Nanobody edits against basic phospholipase A2 Ph-TX1

The target is basic phospholipase A2 Ph-TX1: DLWEFGKMILKETGKNPFPYYGAYGCYCGWGGRGKPKDKTDDRCCFVHDCCRYKKLTGCPKTNDRYSYSWKDLTIVCGEDDPCKELCECDKAAAVCFRENLGTYNKKYRYHLRSLCKKADKPC

The starting binder is a nanobody, numbered sequentially along its chain: QLQLVESGGGLVQAGGSLRLSCTASGSTFSMGWFRQGPGKEREFVASIWVRDGSTYYVDSVKGRFTISRDNAKNTLYLQMNSLKSEDTAVYYCAAQPLYSPSLRFHWGKGTRVTVSS

None of these binders has been made or assayed, and all structures and binding effects are computed.

Round 1 applies G32S and S102D to the starting binder, the first incumbent. G32 grazes target F18, while S102 rests on target G29 and hydrogen-bonds to the target's W30 backbone. The resulting variant is a looser predicted binder than the incumbent. It cannot be placed reliably on the target, so contacts offer no explanation.

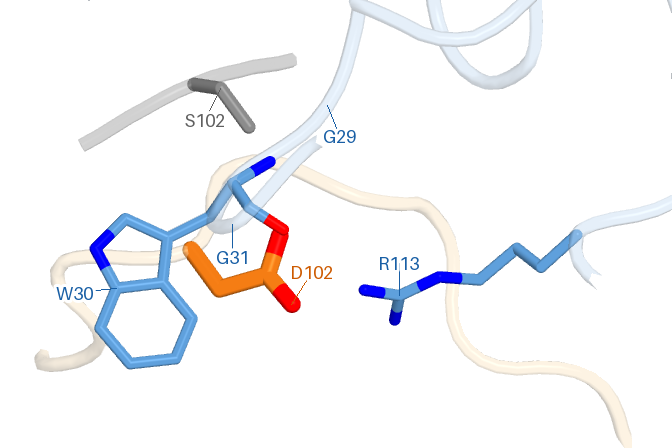
S102D is overlaid on the earlier pose near target G29, W30 and R113, with the old side chain gray, the new one orange and target residues blue. Throughout, dashed lines are the polar contacts of just the one model drawn; a bond that most other predictions lack is treated as absent in the text.

Round 2 combines G32W and A94S. Both original residues face target F18, the glycine only just reaching it. These edits lower predicted affinity. No dependable pose emerges, although tryptophan may be too large for a space occupied by glycine.

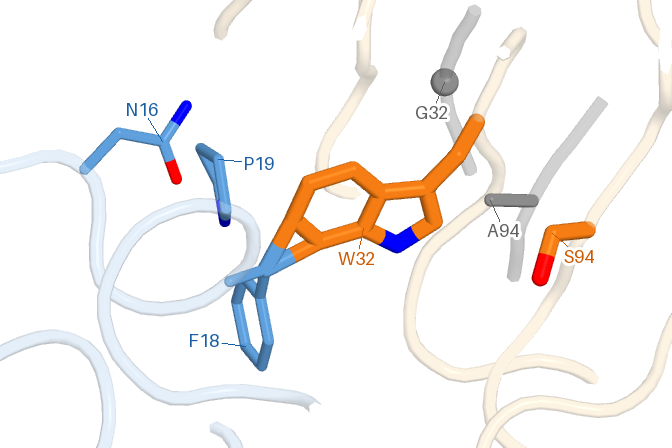
G32W and A94S are shown with target N16, F18 and P19.

Round 3 tries S30Y and P101A. S30 lies against target F18, and P101 brushes target W30 and R52. In this variant, the modelled interaction is weakened. Its placement is uncertain, so crowding of F18 by the tyrosine is only a possibility.

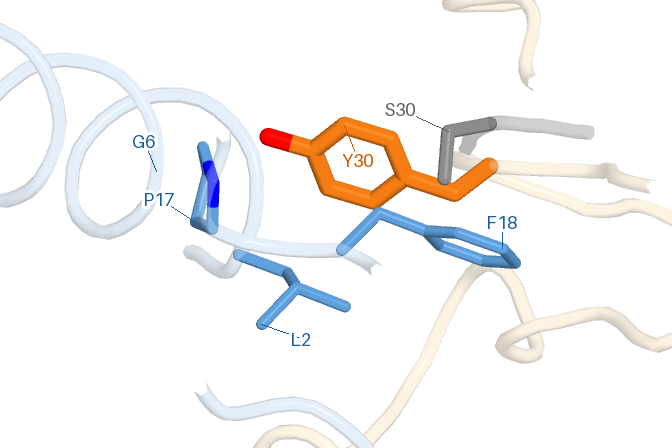
S30Y is shown with target L2, G6, P17 and F18.

Round 4 makes L98R and F105L. L98 skims target L2, while F105 contacts target F18, G22, A23 and Y110 and shares a backbone hydrogen bond with G22. Predicted binding goes up sharply, and the variant becomes the incumbent. L105 retains F18, G22 and the hydrogen bond, while R98 sits near the similarly charged target R65. Leucine may fit more easily than the ring, but the contacts do not explain so large a gain or identify the responsible edit.

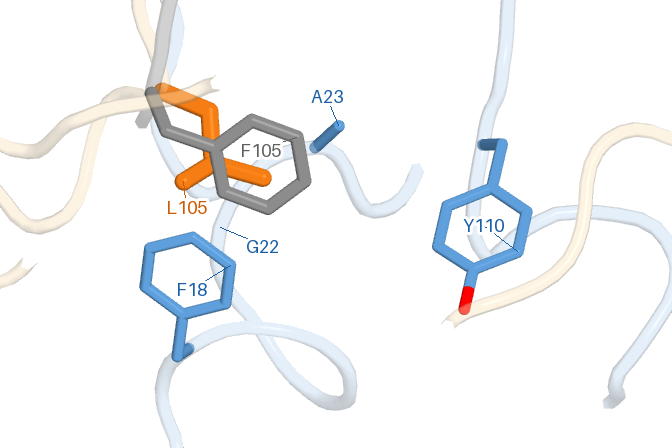
F105L is shown with target F18, G22, A23 and Y110.

Round 5 pairs P101K with R104Q. In the incumbent, P101 lightly touches target R52, and R104 lies along target G29 and W30. When these edits are introduced, the predicted complex is about as tight, and the incumbent stays. K101 reaches target L56, and Q104 keeps both of arginine's contacts, suggesting that they need no positive charge.

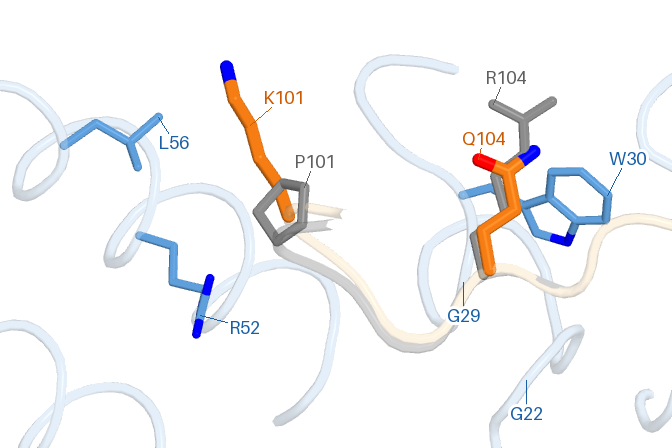
P101K and R104Q are shown with target G29, W30, R52 and L56.

Round 6 tests S47L and W49E. S47 hydrogen-bonds to target N16 and touches F18, while W49 covers target W3, G6, K7, L10 and P17. The call for this pair is that predicted binding is down. L47 keeps only F18 and E49 only W3. Losing a hydrogen bond and putting a carboxylate on a largely nonpolar patch could both contribute.

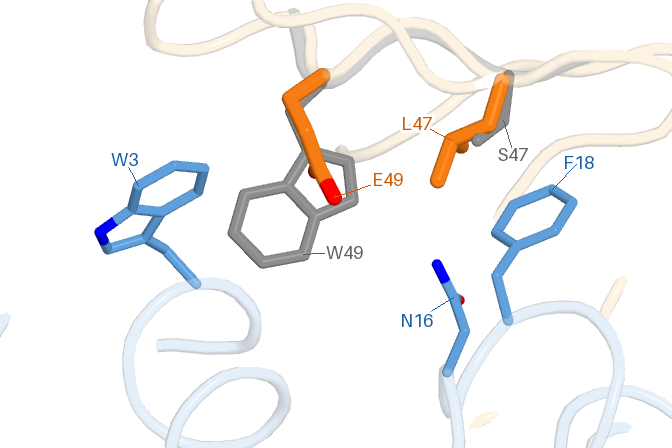
S47L and W49E are shown with target W3, N16 and F18, with the old binder overlaid on the new pose.

Round 7 evaluates R51W and L105I. R51 leans on target W3 near the positive target R65, and L105 contacts target F18 and G22. The result is a binder expected to hold the target more loosely than the incumbent. W51 touches target W3 and K7, but binder W49 and D52 lose W3, and I105 lacks the backbone bond to G22. The new ring may displace its neighbours, and isoleucine's branch close to the backbone may disturb that bond.

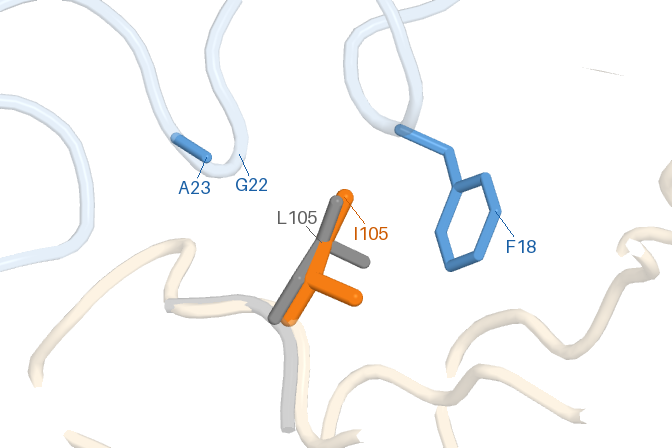
L105I is shown with target F18, G22 and A23.

Round 8 introduces F29Y and D52Y. F29 sits against target L2 and W3, and D52 also meets W3. Together the edits reduce computed affinity. Both tyrosines preserve those contacts, and Y29 adds a hydrogen bond to target D1, leaving the decline unexplained.

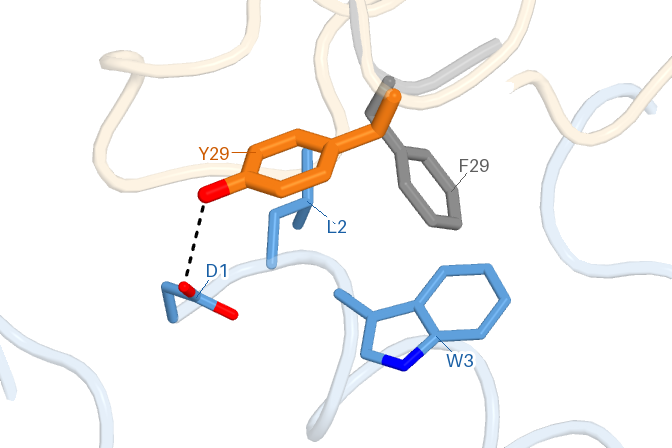
F29Y is shown with target D1, L2 and W3.

Round 9 replaces two prolines through P97A and P101S. P97 has marginal contact with target L2, as does P101 with target R52. In this variant, the predicted interaction is strengthened, and both edits carry forward. The new residues still touch the target only lightly, but binder S102 gains a hydrogen bond to the target's G29 backbone. Removing proline's constraints may let the loop settle more favorably.

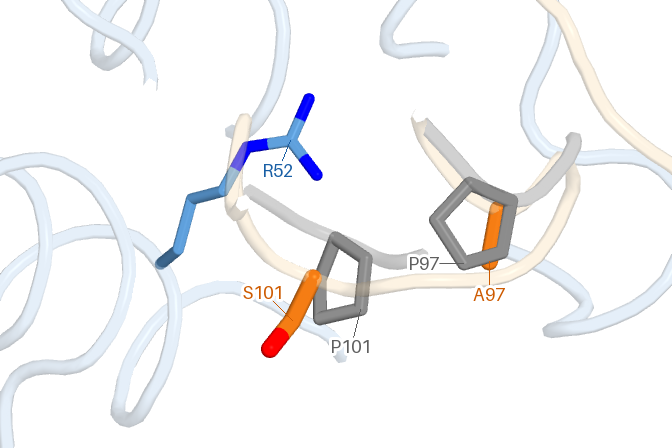
P97A and P101S are shown with target R52.

Round 10 combines R51Y and A94I, at positions touching target W3 and F18, respectively. Predicted binding falls steeply. The pose shifts, with Y51 meeting target W3 and K7 and I94 scarcely reaching F18. Binder F34 and F44 both lose F18, suggesting that bulk at position 94 pries this aromatic cluster apart, though Y51 may share the blame.

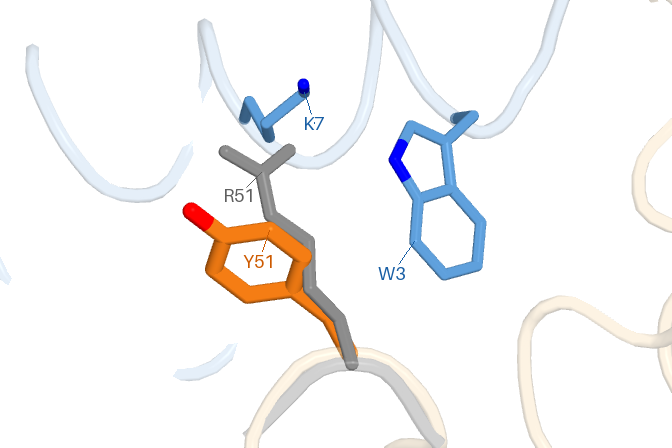
R51Y is shown with target W3 and K7, with the old binder overlaid on the new pose.

Round 11 makes F29W and R104H. F29 now rests on target L2, and R104 on target G29 and W30. With these edits, the modelled complex is essentially no different in strength, so neither is kept. W29 extends to target W3 and G6, H104 retains both contacts, and binder R51 gains a salt bridge to target D1. Both positions appear to tolerate other large side chains.

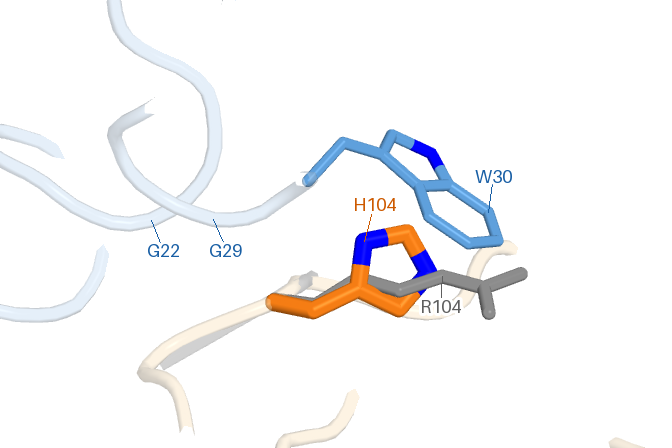
R104H is shown with target G22, G29 and W30.

Round 12 tries S30A and W49F. S30 adjoins target F18, and W49 spans target W3, G6, K7, L10 and P17. Here the prediction is that binding is down. A30 keeps F18, but F49 holds only W3 and P17. The smaller ring's reduced coverage of the target helix is the likelier cause.

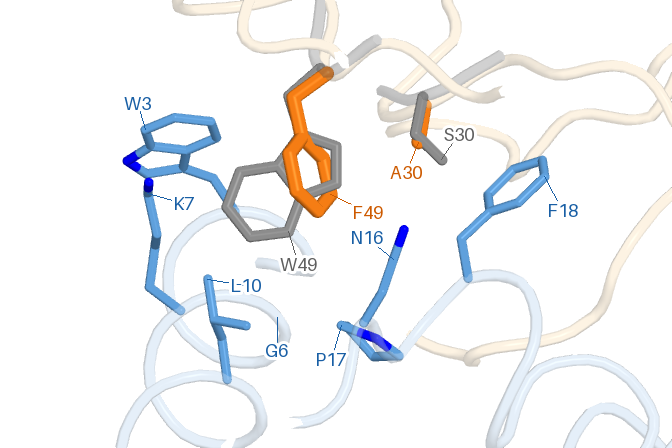
S30A and W49F are shown with target W3, G6, K7, L10, P17 and F18.

Round 13 evaluates A94F and L105V. Both old residues contact target F18, and L105 also bonds to the target's G22 backbone. The resulting design is a far looser predicted binder than the incumbent. It has no trustworthy pose, but bulk at 94 and branching near the backbone at 105 echo the setbacks of rounds 10 and 7.

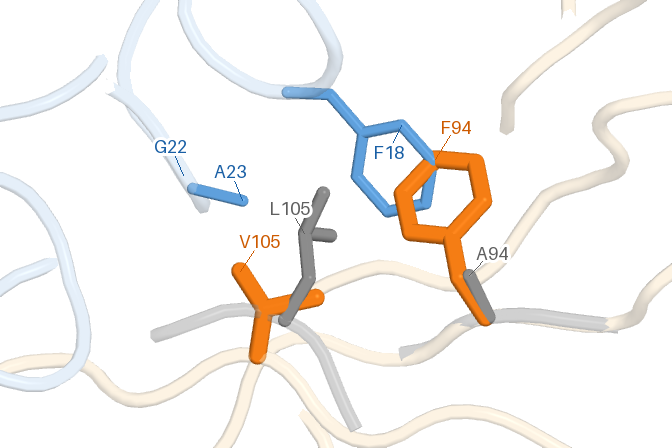
A94F and L105V are overlaid on the earlier pose beside target F18, G22 and A23.

Round 14 applies L103V and R104G. L103 nestles against target L2 and F5, and R104 against target G29 and W30. The edits greatly lower expected affinity. V103 loses F5, and G104 exchanges its packing for a backbone hydrogen bond to G29. The shortened residues probably leave nonpolar target surface uncovered, and glycine may also loosen the loop.

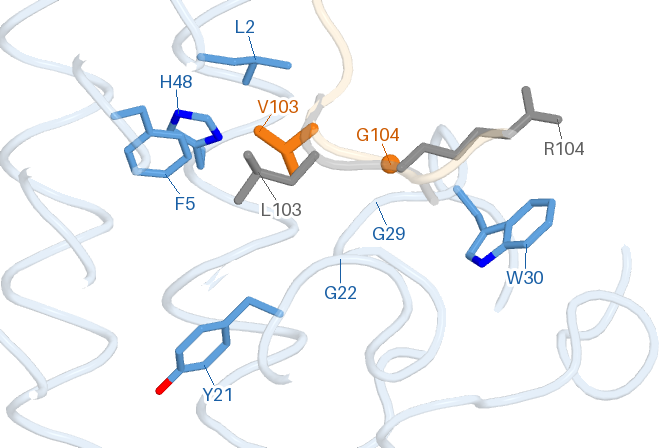
L103V and R104G are shown with target L2, F5, G29 and W30.

Round 15 pairs S30A with S54R. S30 touches target F18, whereas S54 has no persistent target contact. In this variant, the predicted interaction is greatly strengthened, making it the incumbent. A30 keeps F18, and R54 just brushes target W3 and L10. Binder W49 gains a hydrogen bond to target N16, and binder F29 and Q96 reach target G6 and L2, respectively, although binder A94 loses F18. The gain may reflect a resettling of the interface, and neither edit can be credited alone. The result does support W49F as the liability in round 12.

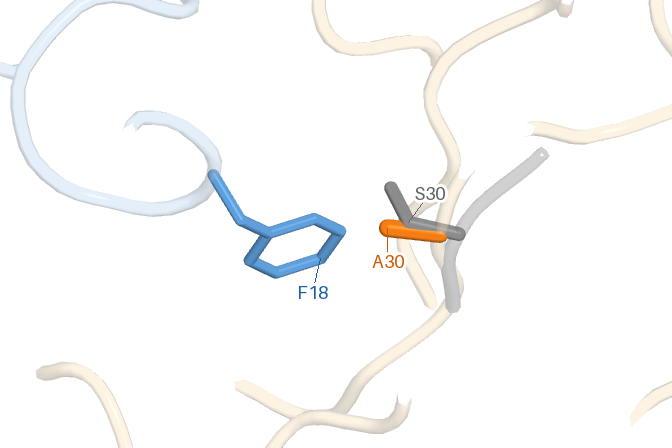
S30A is shown with target F18.

Round 16 tests G32S and Y56R. G32 is at the edge of contact with target F18, and Y56 lies against target N16. Computed binding drops sharply, and the incumbent stands. No reliable pose is found, as with every variant that replaces G32, which hints that this position has no room for a side chain.

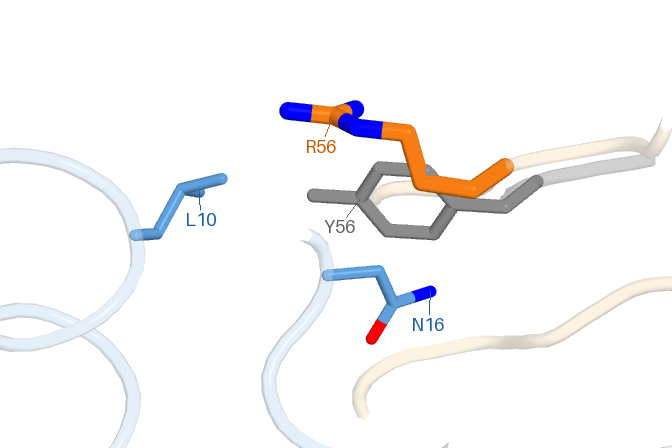
Y56R is shown with target L10 and N16.

The best design is that of round 15, carrying S30A, S54R, P97A, L98R, P101S and F105L. It is predicted to bind far better than the start, with a confidently modelled interface. Its sequence is: QLQLVESGGGLVQAGGSLRLSCTASGSTFAMGWFRQGPGKEREFVASIWVRDGRTYYVDSVKGRFTISRDNAKNTLYLQMNSLKSEDTAVYYCAAQARYSSSLRLHWGKGTRVTVSS

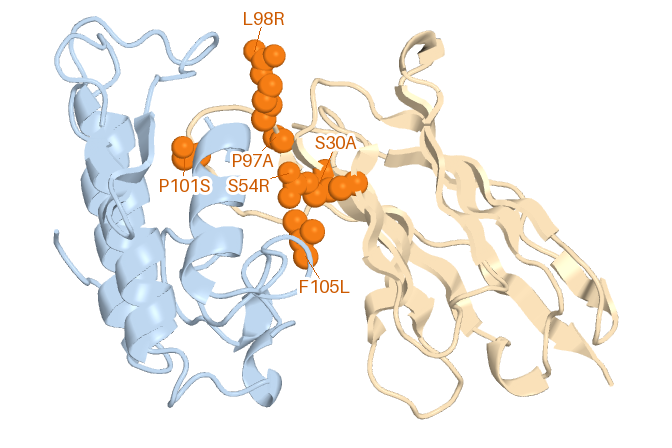
The whole final complex is shown with the target pale blue, the binder pale orange and side chains that differ from the start as orange spheres.

The predictions favor a binder that surrounds target F18 and covers the helix running through target L2, W3, G6 and L10. Around F18, they favor aromatic binder residues at 34 and 44, small ones at 30 and 94, and glycine at 32. Along the helix, they favor an aromatic at binder position 29 and tryptophan at 49, with binder S47 hydrogen-bonding to nearby target N16.

In the binder's long loop, the favored design has leucine at 103 against target L2, F5, I9, Y21 and F97, and leucine at 105 with its backbone bond to target G22. Position 104 appears to need size more than charge to cover target G29 and W30. The prolines at 97 and 101 are gone, binder R98 forms a salt bridge with target D1, and binder S101 hydrogen-bonds to target D90.

Because the edits come in pairs, single-position preferences remain inferences. With that caution, the predictions favor avoiding any side chain at binder position 32, bulk at 94, smaller or acidic residues at 49, aromatics at 51, shortening at 103 and 104, and isoleucine or valine at 105.